# Editing a minibinder against a citrus TIR domain

The target was a TIR domain-containing protein from Citrus sinensis.

Target sequence: MGSALSSSSCKYDVFINFGGGDTRDNFTSHLVAALHDRNVKTFIDEEIRRGDEISTAISDAIEASKISVIIFSEDYASSKWCLNELLKILECKGKKGQIVIPVFYEVDPSDVCYQSGSFRDPFVMHEGQFQVHPENVQKWRDGLTEASLIVGLDSMDFR

Starting binder sequence: MSEKIVELVDSFQENLQKMQEIKEMLENGEDLDDEEREELIEEYEEAMFNMENDMMEILEEVDIWEEEEEEEEQ

This is the structural model for those sequences.
């Protein structure tokens, strides 16, 4: 009540962006539970959304978060929803310097950077489905490349 | 991103990767005895605690930057 609450002007401390479907080993759930135990206000999108557009609620949550954590996984690029969230996260990073933390969960950062390996076939499918504008597909590729290069994690992490 | 935050993000990812590796060993651990399983569980819990600390330190660094921006407006 009498303490400084300036940091509470952000609705969330952390926004979690993760791939389509649940992680099978509950890894994301363990992370979220651990953050909640430390009173970290964490947003994780558990709603099933249809279509390509992210909701106003999701867009607002990203904008109102101190940091965004991106969990790249084997099925990440198959979700157009995740890719659109990625673009919004990168927009916030560019506009206001929001901190973005990429996590490479069982995927090679170079596969994210070049859309190879498990990231290749989803883009073949997206490019073959002309219900998606070709310029959006290129934005998704550019976004993945940009995110994979955040903070040289690949070159500094010899594991 | 500041060098402090870079170091903390690297540590955070290392701890998450360790948690993942330990979880896989526990799920696929043929021939683990009870002592080996208990040691792995302790290592998992330690990595989780370290990951939590890394995130708290990252958030503290972000709060410092946020406070500096507010002073600039005033």
């Amino acid at each position: 009540m009498g303490s400084a609450l300036s940091s509470s002007s952000c609705k969330y401390d952390v926004f979690i962006n993760f791939g389509g479907g649940d992680t099978r080993d509950n890894f994301t759930s363990h992370l979220v539970a651990a953050l909640h135990d430390r009173n970290v206000k964490t947003f994780i999108d558990e709603e099933i959304r249809r279509g390509d557009e992210i909701s106003t609620a999701i867009s607002d949550a990203i904008e109102a978060s101190k940091i965004s954590v991106i969990i790249f996984s084997e099925d990440y690029a198959s979700s157009k929803w995740c890719l659109n969230e990625l673009l919004k996260i990168l927009e916030c990073k560019g506009k206001k310097g929001q901190i973005v933390i990429p996590v490479f969960y069982e995927v090679d950062p170079s596969d994210v950077c070049y859309q190879s390996g498990s990231f290749r076939d989803p883009f073949v499918m997206h490019e073959g489905q002309f219900q998606v504008h070709p310029e959006n597909v290129q934005k998704w590729r550019d976004g993945l490349t940009e995110a994979s290069l955040i903070v040289g994690l690949d070159s500094m992490d010899f594991r | 991103m500041s060098e402090k935050i870079v170091e903390l993000v690297d540590s955070f990812q290392e701890n998450l990767q360790k948690m993942q590796e330990i979880k896989e060993m526990l799920e696929n651990g043929e021939d683990l005895d009870d002592e080996e399983r208990e040691e792995l569980i302790e290592e998992y819990e330690e990595a989780m605690f370290n990951m939590e600390n890394d995130m708290m330190e990252i958030l503290e660094e972000v709060d410092i930057w946020e406070e500096e921006e507010e002073e600039e407006e005033q």

Every structure and effect reported here came from computational prediction, and none was measured.

## Trial 1

The edit modeled was binder Leu16 to Tyr, and it appeared to leave binding about the same. On the binder's first helix, Leu16 had rested against target Phe27 and Val103. Tyrosine kept both partners and reached target Tyr105, while binder Val9 picked up target Val151. The site evidently had room for a ring, but the added contacts brought no clear benefit, and the starting design was kept.

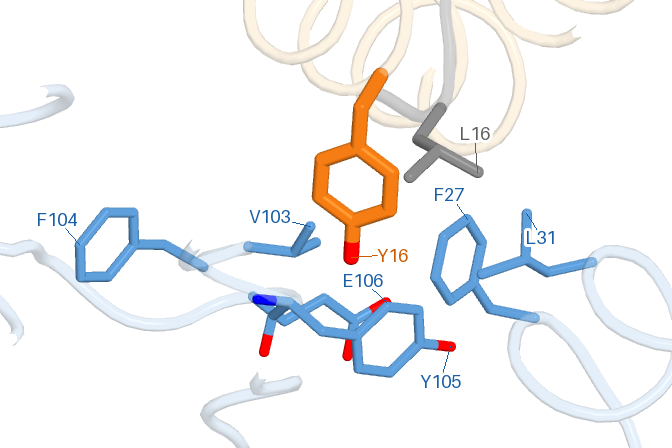
Binder Leu16 to Tyr, with the old side chain gray, the new one orange, and target residues including Phe27, Val103 and Tyr105 blue. In every panel, a dashed line is a polar contact in that particular model; the discussion ignores those that don't recur across predictions.

## Trial 2

The predicted effect of binder Lys23 to Asn, Glu24 to Lys and Ile58 to Arg was much weaker binding. Lys23 had only grazed the target and Glu24 had no steady partner, but Ile58, on the second helix, had lain against target Ile67 and Ile101. The variant could not be placed reliably and was dropped. Burying a charge between two isoleucines was a plausible cause, though the edits were not separated.

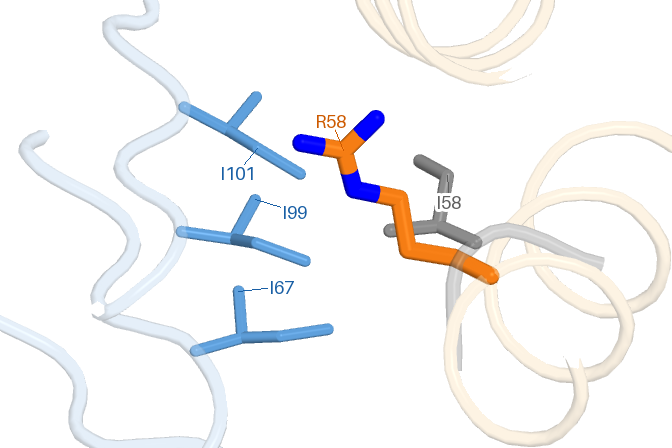
Binder Ile58 to Arg beside target Ile67, Ile99 and Ile101.

## Trial 3

Phe12 to Tyr, Leu16 to Met and Glu66 to Ile in the binder produced looser predicted binding than the best design so far. Phe12 had brushed target Ile101 and Val103, Leu16 had met target Phe27 and Val103, and Glu66 had no lasting contact. A hydroxyl at position 12 may have suited those nonpolar neighbors poorly, but without a dependable pose the cause stayed open. The edits were discarded.

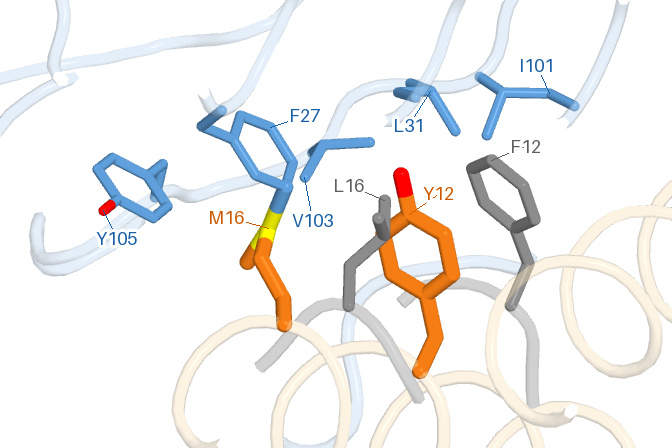
Binder Leu16 to Met and Phe12 to Tyr near target Phe27, Ile101 and Val103.

## Trial 4

The binder variant with Val9 to Ile, Leu16 to Gln and Ile58 to Tyr showed far poorer predicted binding. All three original residues had touched hydrophobic target side chains, with Val9 and Ile58 sharing target Ile101. No convincing complex emerged, and the variant was set aside. A polar amide at position 16, or extra bulk at the other two, could have spoiled the fit.

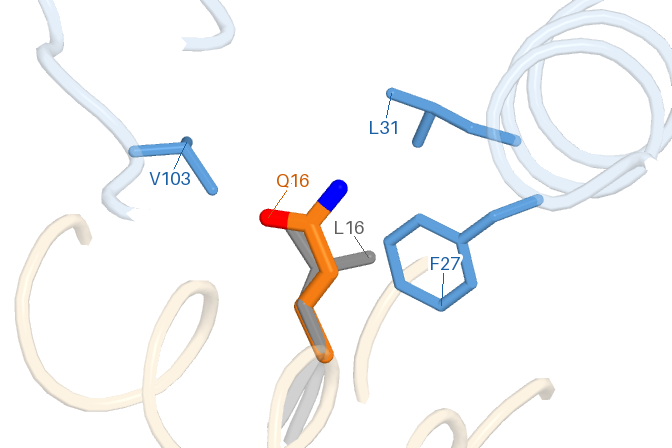
Binder Leu16 to Gln, overlaid on the earlier pose, with target Phe27, Leu31 and Val103.

## Trial 5

In the prediction, binder Asp63 to Trp appeared to compromise binding severely. Asp63, on the second helix, had formed a salt bridge with target Lys66, and this single edit left the binder's placement uncertain. Tryptophan is large and uncharged, so the lost ion pair, the added bulk or both were probably responsible. Asp63 stayed.

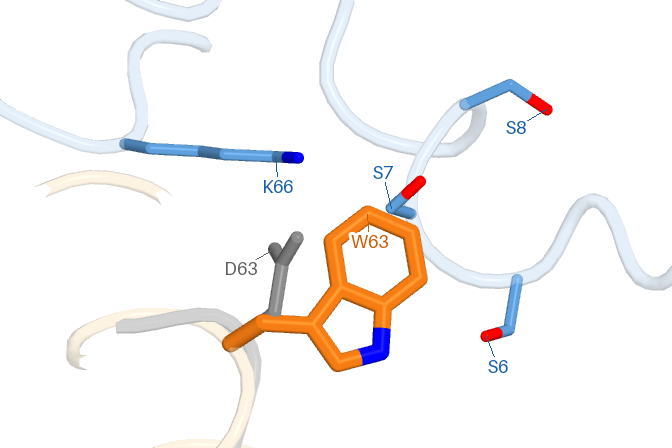
Binder Asp63 to Trp, overlaid on the earlier pose, with target Ser7 and Lys66.

## Trial 6

Binder Val6 to Phe, Leu16 to Tyr and Val62 to Ile were modeled together and appeared to enhance binding. Phe6 lightly touched target Ser155, where valine had made no steady contact. Tyr16 added target Phe104 and Tyr105 to leucine's partners and hydrogen bonded to the Phe104 backbone. Ile62 settled against target Lys66, Ile67 and Ile99, which the shorter valine had only skimmed.

Because Tyr16 alone had been neutral, the gain presumably needed at least one of the other edits. All three were carried forward.

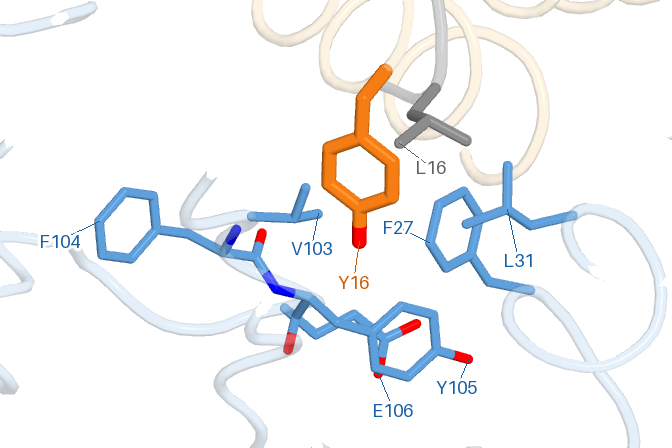
Binder Leu16 to Tyr among target Phe27, Val103, Phe104 and Tyr105.

## Trial 7

The computed effect of binder Phe6 to His, Asn53 to Asp and Glu66 to Met was much weaker binding. Asn53 had hydrogen bonded to target Arg38, while Phe6 and Glu66 had made glancing contact with target Ser155 and Lys66, respectively. The variant had no trustworthy pose, and these modest contacts did not explain so large a loss. It was not retained.

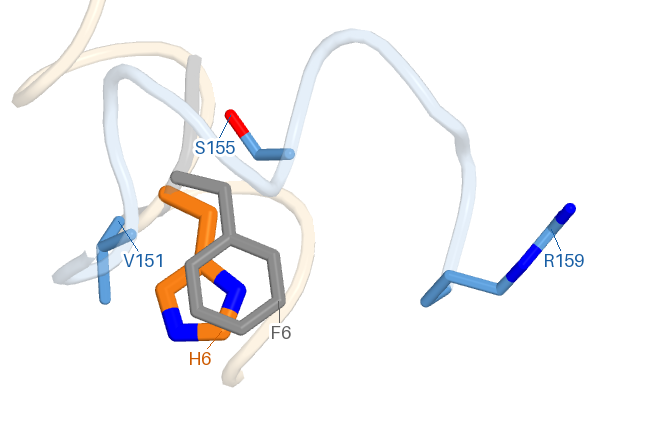
Binder Phe6 to His, overlaid on the earlier pose, with target Val151, Ser155 and Arg159.

## Trial 8

Compared with the best design so far, binder Phe6 to Tyr, Leu59 to Gln and Asp63 to Tyr produced far looser predicted binding. Leu59 had nestled among target Asp13, Val40, Lys66 and Ile67, and Asp63 had paired with that same lysine. The variant found no reliable position and was rejected. Removing the charge at position 63 echoed trial 5, although either of the other edits might also have hurt.

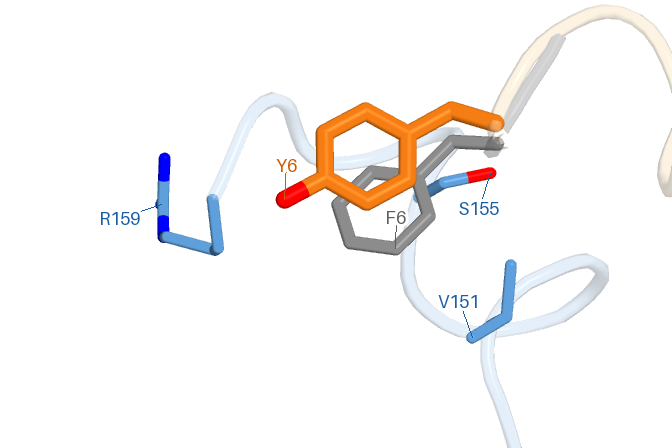
Binder Phe6 to Tyr, overlaid on the earlier pose, with target Val151, Ser155 and Arg159.

## Trial 9

The binder's Ile58 to Leu variant showed better predicted binding. Both isomers touched target Ile67, and the contact changes lay elsewhere on the second helix. Binder Tyr44, Met48 and Glu52 gained packing against target Phe27, Leu31 and Arg38, respectively, while binder Met51 lost target Phe27. Moving the side chain's branch point may have let the helix seat differently while keeping the site hydrophobic. Leu58 was adopted.

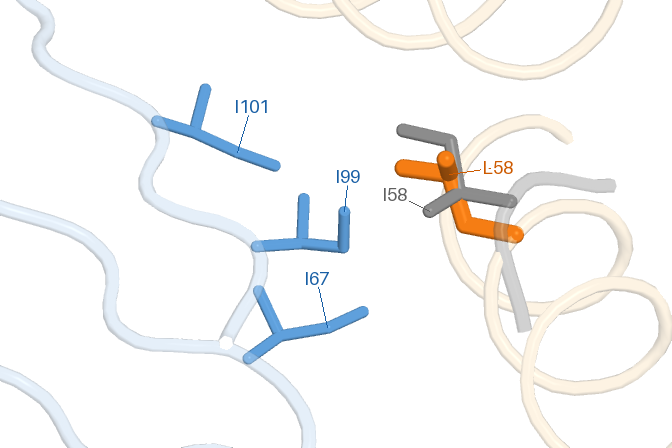
Binder Ile58 to Leu beside target Ile67, Ile99 and Ile101.

## Trial 10

As computed, binder Tyr16 to Leu, Gln20 to Ala and Glu24 to Lys appeared to boost binding. Leu16 exchanged target Tyr105 for Leu31. Ala20 gave up glutamine's hydrogen bond to the target Glu106 backbone but lay against target Phe27 and Tyr105, and Lys24 newly reached the oppositely charged Glu106. Binder Gln17 gained a hydrogen bond to the target Phe104 backbone, as binder Gln13 lost one to that of target Ile150.

Smaller side chains may have let the first helix fit more closely, but no edit was tested alone. All three were kept.

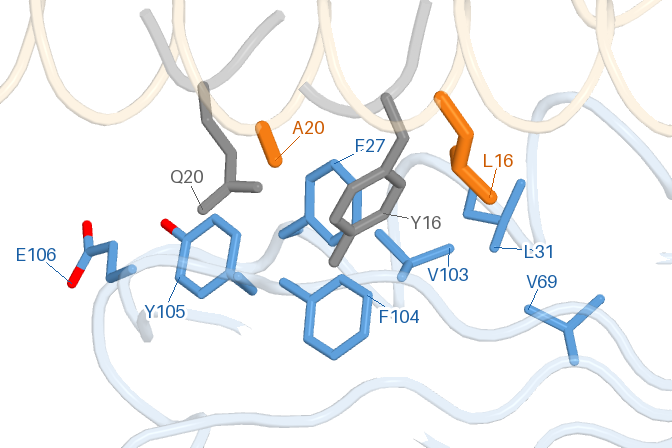
Binder Tyr16 to Leu and Gln20 to Ala with target Phe27, Leu31, Val103 and Tyr105.

## Trial 11

When modeled, binder Ile5 to Val, Leu16 to Asn and Met55 to Phe appeared to impair binding greatly. Ile5 had touched target Met156, Leu16 had covered a nonpolar patch, and Met55 had sat among target Val14, Leu35, Val40 and Ile67. With no credible pose to inspect, polar asparagine on that patch and a rigid ring replacing flexible methionine were both suspects. None of the edits was kept.

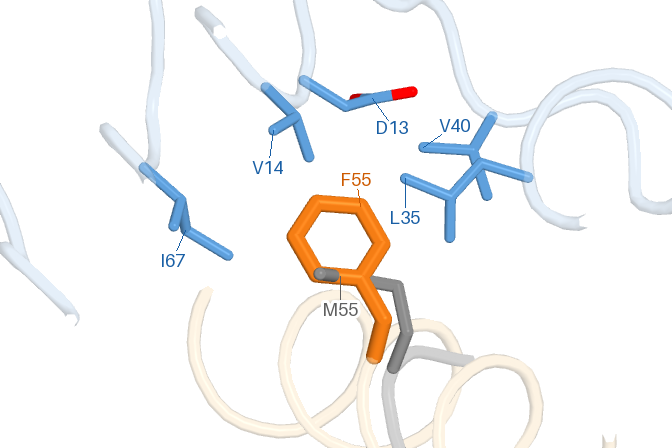
Binder Met55 to Phe, overlaid on the earlier pose, with target Val14, Leu35, Val40 and Ile67.

## Trial 12

The predicted result of binder Ile5 to Arg, Gln13 to Val and Leu16 to Met was weaker binding. Arg5 lost isoleucine's contact with target Met156 and only grazed target Ile99. Val13 could not reproduce glutamine's hydrogen bond to the target Pro102 backbone and scarcely reached target Ile101. Met16 retained leucine's partners, which pointed tentatively to the other two edits. The best design so far stood.

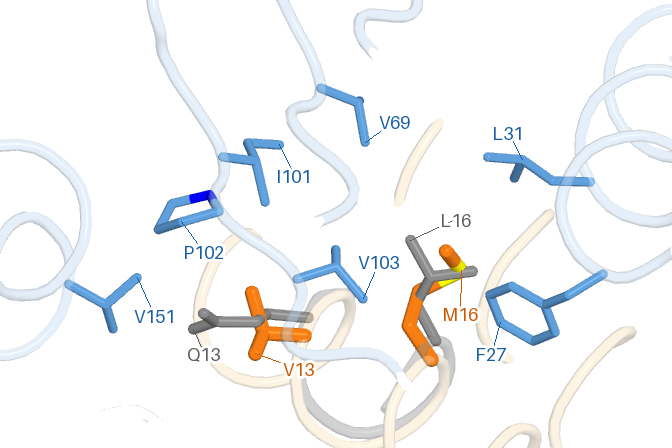
Binder Leu16 to Met and Gln13 to Val with target Leu31, Ile101, Pro102 and Val103.

## Trial 13

Gln17 to Glu, Lys23 to Leu and Tyr44 to Asp in the binder gave predicted binding roughly equivalent to the best design so far. Glu17 lost the hydrogen bond to the target Phe104 backbone, and Leu23 met target Asn26 and Phe27 instead of Tyr105. Asp44 preserved a hydrogen bond to target His30 and also leaned against it. Gains and losses may have canceled, and the edits were left behind.

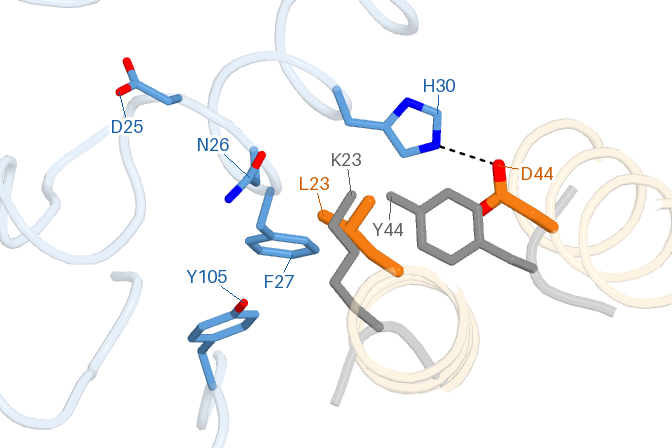
Binder Lys23 to Leu and Tyr44 to Asp near target Asn26, Phe27 and His30.

## Trial 14

The binder's Glu66 to Arg variant showed essentially unchanged predicted binding. Glutamate had no steady partner, and arginine merely brushed target Cys10 and Lys66. This position was probably too peripheral for even a charge reversal to matter, and Glu66 remained.

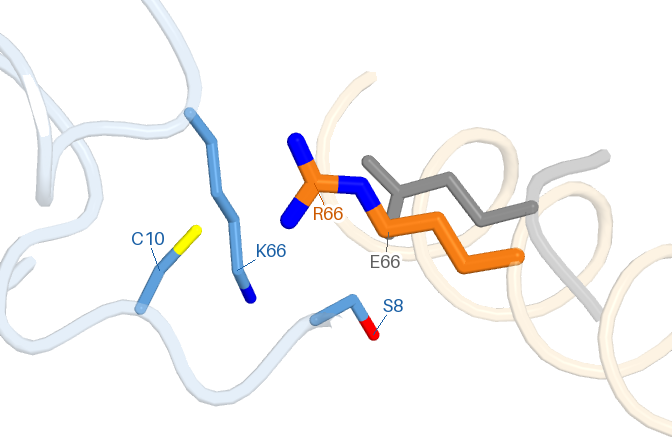
Binder Glu66 to Arg near target Ser8, Cys10 and Lys66.

## Trial 15

According to the prediction, binder Glu3 to Arg, Glu27 to Arg and Asn53 to Asp boosted binding. Glu27 had hydrogen bonded to target Tyr105 but sat near the like charges of target Asp25 and Glu106. Arg27 formed salt bridges with both acids, despite lying close to target Arg24. Asp53 turned a hydrogen bond with target Arg38 into a salt bridge, while position 3 had no steady contact before or after.

Better charge matching was the likely explanation, though the contributions were not isolated. The three edits were carried forward, which also suggested that Asp53 alone had not caused the loss in trial 7.

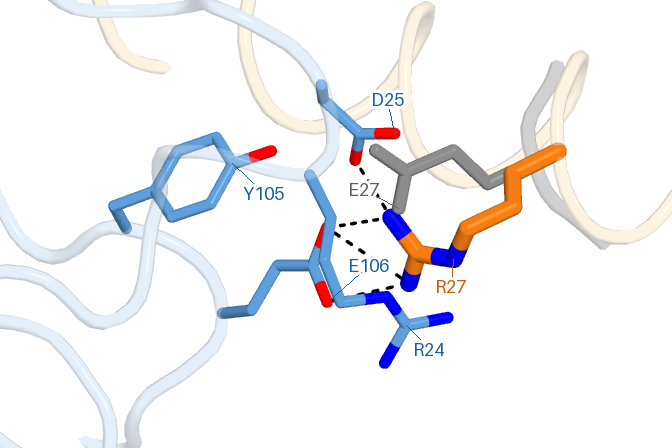
Binder Glu27 to Arg with target Arg24, Asp25, Tyr105 and Glu106.

## Trial 16

Binder Ile5 to Glu, Phe12 to Arg and Met48 to Arg were modeled and appeared to impair binding sharply. Phe12 had rested on target Val69 and Ile101, and Met48 on target Ala34. The binder now took a different pose, with Arg12 hydrogen bonded to the target Pro102 backbone and Arg48 to target His30, while Glu5 lost a faint contact with target Ile99. The new polar bonds seemingly could not replace hydrophobic packing, and the variant was dropped.

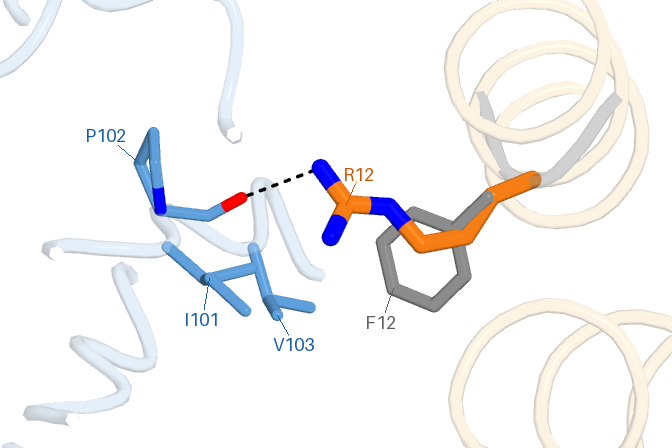
Binder Phe12 to Arg, with the old binder overlaid on the new pose, beside target Ile101, Pro102 and Val103.

## What this target wants from a binder

The overall best design came from trial 15 and was predicted to bind far better than the start. It carried Glu3 to Arg, Val6 to Phe, Gln20 to Ala, Glu24 to Lys, Glu27 to Arg, Asn53 to Asp, Ile58 to Leu and Val62 to Ile.

Final binder sequence: MSRKIFELVDSFQENLQKMAEIKKMLRNGEDLDDEEREELIEEYEEAMFNMEDDMMELLEEIDIWEEEEEEEEQ

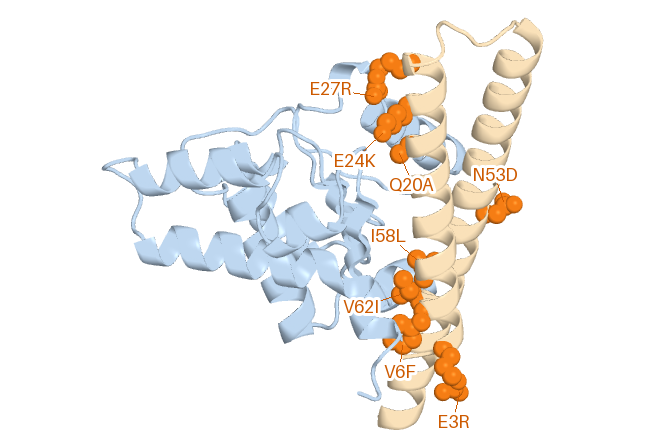
The final complex, with the target pale blue, the binder pale orange and side chains that differ from the start as orange spheres.

The predictions favored a hydrophobic face spanning both binder helices. On the first, Val9, Phe12, Leu16 and a small Ala20 covered target Phe27, Leu31, Val69, Ile101, Val103 and Tyr105, while binder Gln13 and Gln17 hydrogen bonded to the target backbone. On the second, aliphatic Met55, Leu58, Leu59 and Ile62 covered the patch around target Val40 and Ile67, with leucine preferred over isoleucine at position 58.

Around that face, the predictions favored complementary charges: binder Arg27 toward target Asp25 and Glu106, binder Glu52 and Asp53 toward target Arg38, and binder Asp63 toward target Lys66. They disfavored replacing Asp63 with an aromatic residue. They also disfavored variants with charged or amide side chains at binder positions 12, 16, 58 or 59, although that evidence came entirely from combined edits.